Designing a minibinder against a ribbon-helix-helix domain-containing protein

The target is a ribbon-helix-helix domain-containing protein, with the sequence: MKSPVVKRSIVVAGHKTSVSLEEAFWNGMKEISGLRNMTLSELVGEIDGARQQGNLSSAIRLFVLDYFKSRAMAAIQPDKVPAQ

The starting binder is: MASEKEREAIEAFRRVIRLFQEAAEEFEEEGGGEDAEEELESFEEIFEPFLEFMREFFRRIREAQ

A model of the two together, with the target as the first chain:
């Protein structure tokens, strides 16, 4: 067990939900929620409300992956200056 | 300034690699069991975006050179 899955109980919309993620995904969620000035529970709630997948953990994994891949792509191809 | 953007790009790239590495390690440990089909589907959800990212990331680095 080299990359332990971490299980946390998260309160979403007033009820307790169990989420299991690899440590790197938890770290990403913590970073994203901090950057957006929201709690981890609030970020999970947004993902849950927008998800099209039946598995919340899978939806969170995709969200975190998409976030960091988009950040990497933006950094190597800086956005065009919107105003000149 | 440019080094700041380059550092940010490398840092974000490393985060994506680590995310994939941990997902792959979980799949390796869980795959091959009775739920192999379910584990494969779960891993594919991460694997396809990761491959697309790797192709696009290096393509853009080559264009920047």
């Amino acid at each position: 067990m080299k990359s332990p899955v971490v299980k946390r109980s998260i309160v979403v919309a007033g009820h307790k939900t169990s989420v299991s993620l690899e440590e790197a995904f938890w770290n990403g969620m913590k970073e994203i929620s901090g950057l957006r000035n929201m709690t981890l529970s609030e970020l999970v709630g947004e993902i849950d409300g927008a998800r099209q997948q039946g598995n919340l953990s899978s939806a969170i994994r995709l969200f975190v992956l998409d976030y960091f891949k988009s950040r990497a792509m933006a950094a190597i191809q800086p956005d065009k200056v919107p105003a000149q | 300034m440019a080094s700041e953007k380059e550092r940010e790009a490398i840092e974000a790239f490393r985060r994506v690699i680590r995310l994939f590495q941990e997902a792959a390690e979980e799949f390796e440990e869980e795959g091959g069991g009775e739920d192999a089909e379910e584990e494969l589907e779960s891993f594919e959800e991460i694997f396809e975006p990761f491959l697309e990212f790797m192709r696009e990331f290096f393509r853009r680095i080559r264009e920047a050179q």

Every structure and binding change here is a computational prediction, not an observation.

Would mutating the binder from A to N at position 12, P to D at 49 and F to W at 53 help or hurt the interaction? The prediction is that it hurts badly, so the starting design remains the running best. Originally, A12 sits against the target's R71 and A72, P49 against L65, and F53 against K69, A72 and M73. The mutant cannot be placed reliably. Adding polarity and bulk along this largely nonpolar helical surface may spoil the fit.

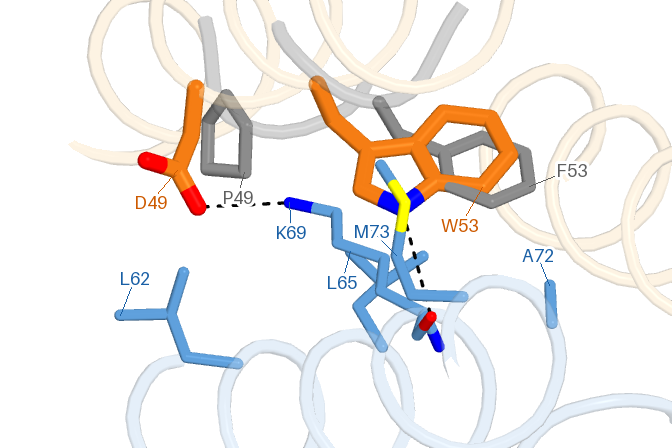
F to W at position 53 and P to D at 49 near the target's L65, K69, A72 and M73, with old side chains gray, new ones orange and target residues blue. Dashes in these pictures mark polar contacts in a single prediction; the text counts only contacts that most of the models share.

Does R to F at position 18, with E to R at 29 and S to T at 42, improve on the running best? No, predicted binding declines sharply. The binder's R18 only grazes the target's A24, S42 grazes S58 and R61, and E29 rests on M1. No dependable pose emerges for the mutant, and these light contacts do not explain so large a loss.

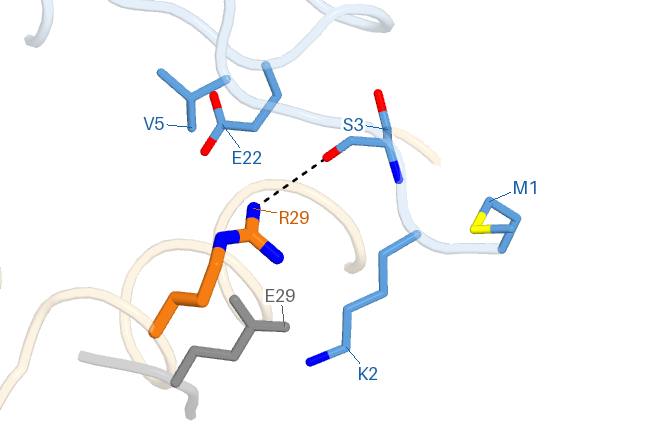
E to R at position 29, with the target's M1, K2 and S3.

How would F to L at position 50, E to D at 56 and I to M at 61 change engagement with the target? They weaken it in the model. The binder's D56 still meets the target's M73, M61 still meets I76, and position 50 trades a faint contact with L65 for one with K69. Elsewhere, the binder's E22 loses its hydrogen bond to the backbone of the target's E23, and I46 leaves R61 for L65. The binder may be settling a little differently.

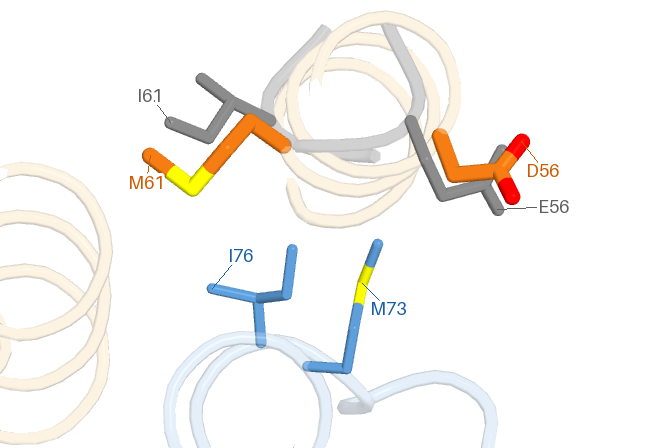
E to D at position 56 and I to M at 61, with the target's M73 and I76.

Does a design with P to L at position 49 and F to D at 57 retain less affinity than the running best? Yes, it is predicted to retain far less, and its pose is uncertain. The binder's P49 lies on the target's L65, while F57 covers A72, M73 and I76. Replacing that ring with a charge is a plausible culprit, since aspartate gives up water and finds no partner there, but the leucine could contribute too.

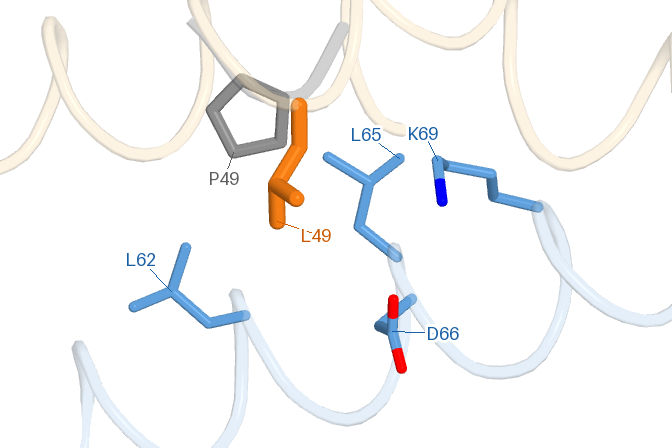
P to L at position 49, with the target's L62, L65 and K69.

Would E to D at position 22, I to F at 46 and R to F at 60 disrupt binding? Yes, modelled binding is disrupted, with no trustworthy pose. The binder's E22 hydrogen-bonds to the backbone of the target's E23 and A24, which the shorter aspartate may struggle to reach. Its I46 lies against R61 and L62, and its R60 against M73, I76 and Q77, where rigid rings may fit poorly.

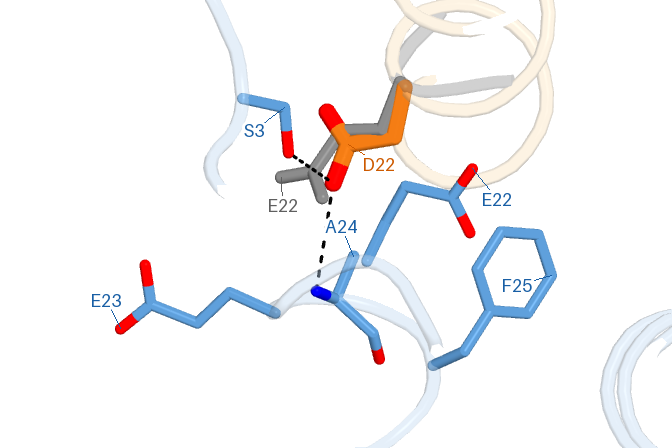
E to D at position 22, with the target's S3, E22, E23 and A24.

Would A to Y at position 9, L to W at 19 and E to V at 52 help or hurt? They are predicted to hurt greatly, leaving no settled pose. The binder's L19 nestles among the target's A24, F25, V64 and L65, a hydrophobic pocket that may be too small for tryptophan. Tyrosine also adds bulk where A9 meets the target's A75. The binder's E52 has no lasting contact to lose.

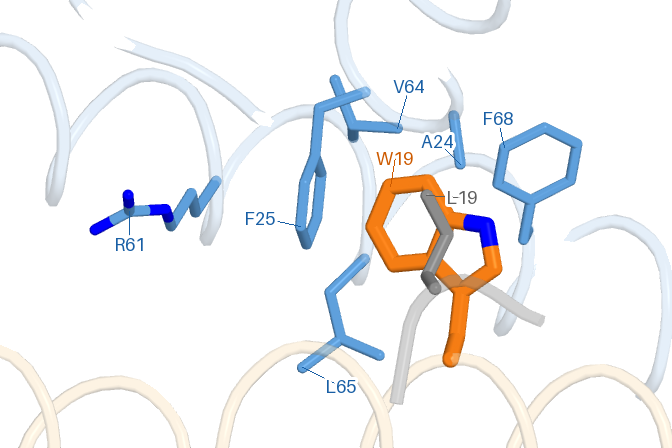
L to W at position 19, with the target's A24, F25, V64 and L65.

Is binding improved by L to Y at position 19, E to Q at 52 and E to Y at 56? No, computed binding falls steeply, again without a reliable pose. Tyrosine brings a ring and a hydroxyl to the leucine's pocket, and a second ring replaces the binder's E56 beside the target's M73. Both aromatic replacements for L19 suggest limited room, although neither is tested alone.

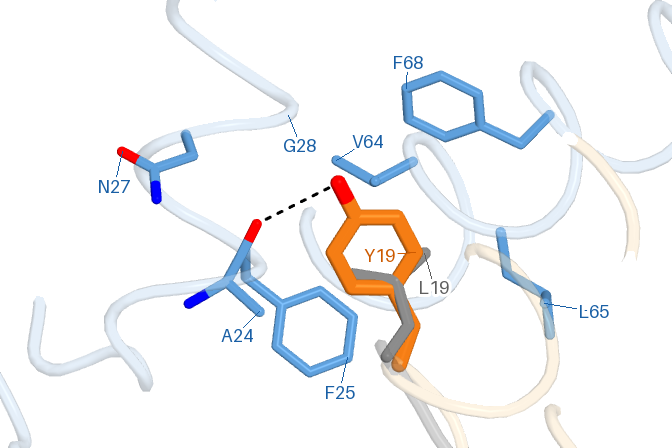
L to Y at position 19, with the target's A24, F25, V64, L65 and F68.

How would E to Q at position 26 and S to D at 42 change engagement? The model has it strengthening, and this design becomes the running best. The binder's Q26 keeps the contact with the target's V5 and adds one with the target's E22, perhaps because removing a negative charge eases the approach to that glutamate. Where serine only brushed the target's S58 and R61, D42 hydrogen-bonds to S58. Either mutation could be responsible.

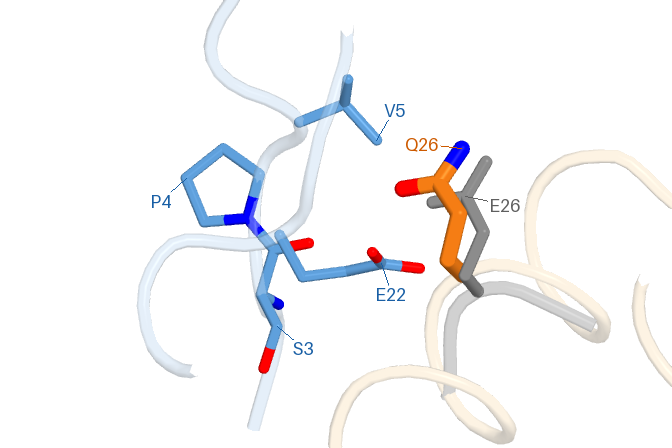
E to Q at position 26, with the target's V5 and E22.

Does a design with K to R at position 5, Q to R at 26 and R to A at 60 retain less affinity? No, it is predicted to hold much more, and it becomes the running best. The binder's R26 forms a salt bridge with the target's E22 and lies along P4 and V5, despite the like charge of the target's R61 nearby. Going from negative to neutral to positive at 26 appears to suit that acidic neighbour. The other mutations may share the credit: R5 reaches the target's P78, where lysine only skimmed A75 and D79, and A60 keeps I76 while releasing M73 and Q77.

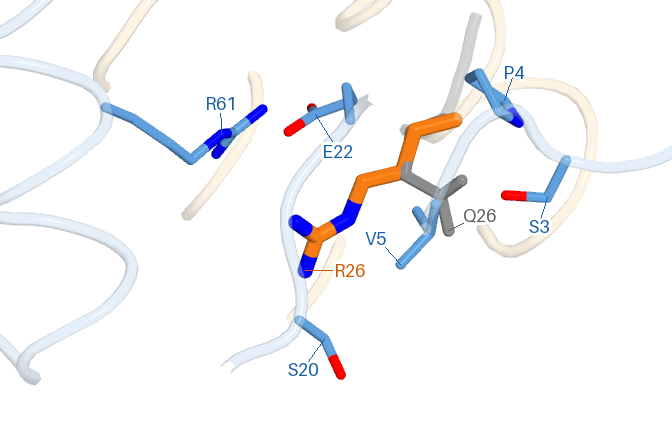
Q to R at position 26, with the target's P4, V5, E22 and R61.

Would E to A at position 22, E to A at 29 and I to L at 46 disrupt binding? Yes, predicted binding is weaker. Alanine at the binder's position 22 cannot make the hydrogen bonds to the backbone of the target's E23 and A24, and A29 no longer reaches M1, K2 or S3. The binder's L46 keeps the target's R61 and adds L62, which apparently does not compensate.

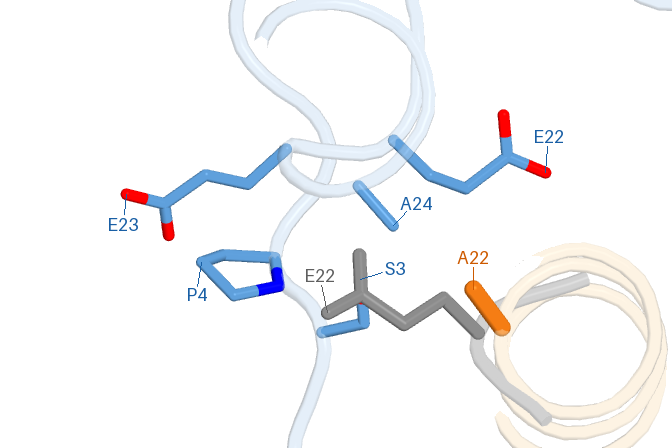
E to A at position 22, with the target's P4, E22, E23 and A24.

Would R to Y at position 15, E to Y at 22 and P to S at 49 help or hurt? They hurt considerably in the model. The binder's Y15 still touches the target's F68 but loses the salt bridge to E31. Y22 rests on K2, S3 and A24 without glutamate's hydrogen bonds. S49 exchanges contact with L65 for hydrogen bonding to K69. New polar contacts, it seems, need not repay the ones surrendered.

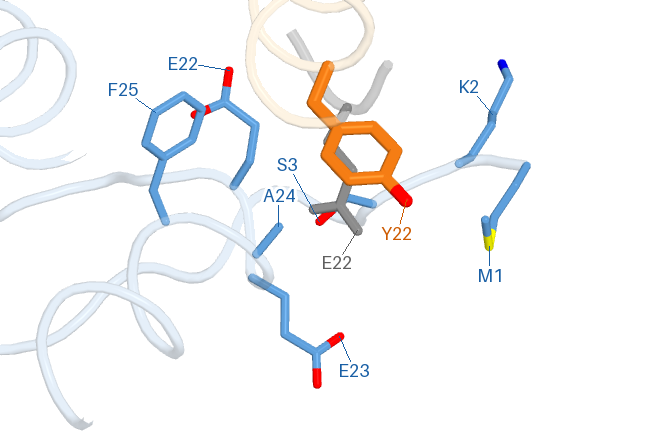
E to Y at position 22, with the target's K2, S3, E23 and A24.

Does E to N at position 22, with E to D at 29 and A to M at 60, bind better than the running best? No, it is expected to bind far worse. The binder's N22 preserves the hydrogen bonds to the target's E23 and A24, so those alone are not enough. It loses P4, however, while the shorter D29 lets go of M1, K2 and S3, and the binder's E30 loses its hydrogen bond to S3. M60 covers more of the target, meeting M73, I76 and Q77. The looser hold on the target's N-terminus may be the cost.

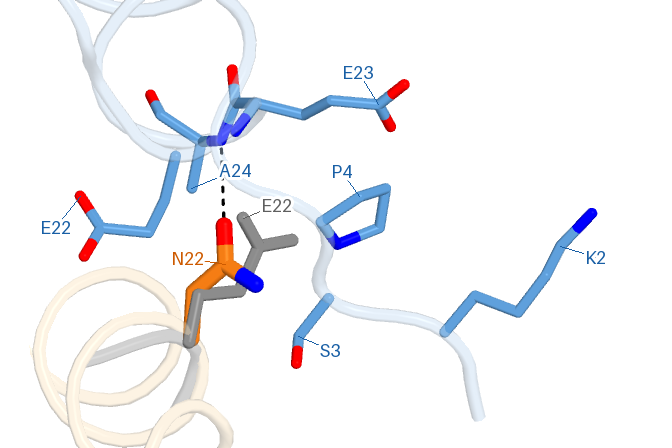
E to N at position 22, with the target's P4, E22, E23 and A24.

How would R to D at position 15, E to K at 22 and E to R at 38 change engagement? They are predicted to weaken it severely, and no clear pose remains. All three reverse a charge. The binder's D15 would face the target's acidic E31, and K22 cannot accept hydrogen bonds from the target's backbone as glutamate can. Its E38, which only skims the target's N55, seems less likely to matter.

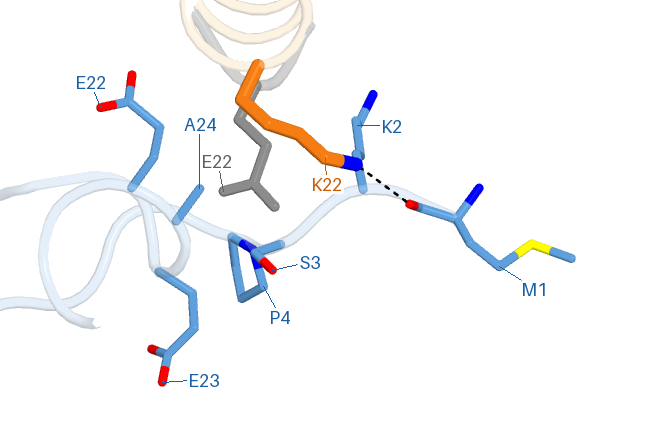
E to K at position 22, with the target's E22, E23 and A24.

Does a design with E to L at position 6, I to L at 10 and E to R at 41 retain less affinity? No, it holds more in the prediction and becomes the running best. None of these positions keeps a steady contact with the target before or after, so contacts do not explain the gain. Leucine's liking for helices or the binder's reduced negative charge might contribute.

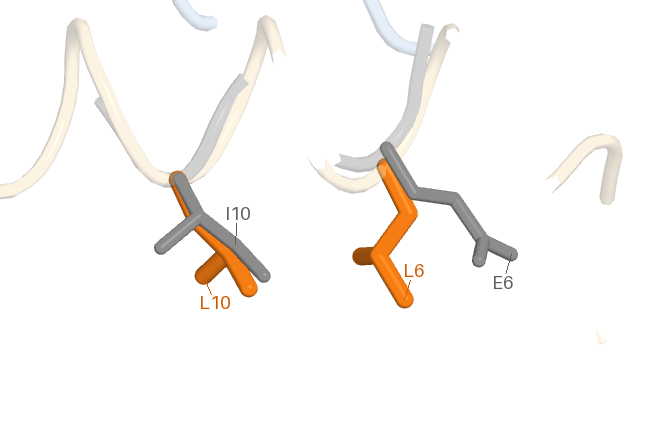
E to L at position 6 and I to L at 10, with no target residue close enough to draw.

Would V to A at position 16 and E to Q at 38 disrupt binding? No, predicted binding looks about the same, and the mutations are not kept. The binder's V16 rests on the target's F68 and K69, whereas alanine only brushes L65 and F68. Position 38 stays at the fringe by N55. A new salt bridge from the binder's E56 to the target's K69 may offset the lost packing.

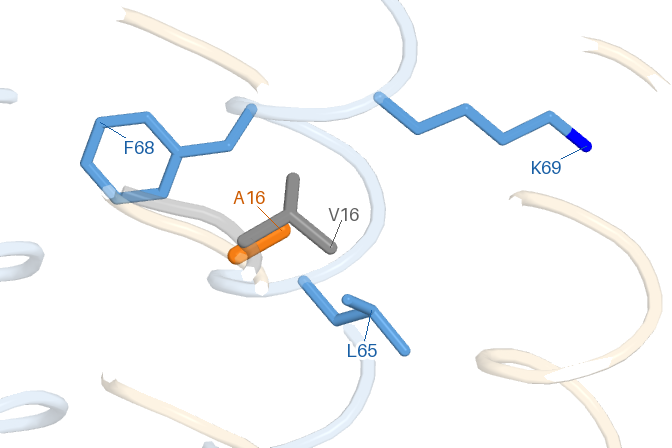
V to A at position 16, with the target's L65, F68 and K69.

Would A to I at position 9 and R to N at 15 help or hurt? The model says they hurt. The binder's I9 adds the target's A75 to its contact with I76. N15 keeps F68 and avoids the like charge of R71, but forfeits the salt bridge to E31, while the binder's V16 and F57 lose K69 and M73 respectively. Every replacement for R15 gives up its positive charge and comes with a decline, suggesting that the bridge matters.

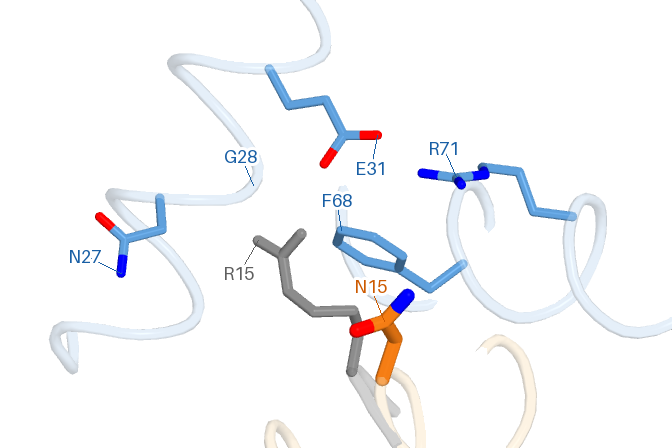
R to N at position 15, with the target's E31, F68 and R71.

The best design overall carries K to R at position 5, E to L at 6, I to L at 10, E to R at 26, E to R at 41, S to D at 42 and R to A at 60. It is predicted to bind far better than the start, with a confidently modelled interface.

Its sequence is: MASERLREALEAFRRVIRLFQEAAERFEEEGGGEDAEEELRDFEEIFEPFLEFMREFFRAIREAQ

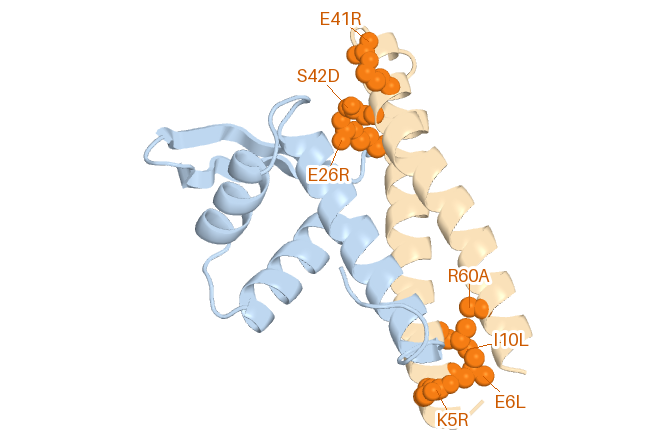
The final complex, with the target pale blue, the binder pale orange and side chains that differ from the start as orange spheres.

What does this target want from a binder? The predictions favor a close nonpolar fit along its helices: leucine at binder position 19 for the target's A24, F25, V64 and L65, isoleucine at 46 and proline at 49 near L65, and phenylalanines at 53 and 57 over A72 and M73. Alanine suits 9, 12 and 60, while 16 appears to tolerate either valine or alanine.

Around that core, they favor arginine at 15 for the target's E31, arginine at 26 for its E22, glutamate at 22 for the backbone of E23 and A24, glutamate at 29 for the N-terminus, and acidic residues at 42 and 45 near S58 and R61. They argue against large rings at 19, charge at 57, and shortening or reversing the charged side chains at 15, 22 and 29. Because the mutations always come in groups, each preference remains an inference.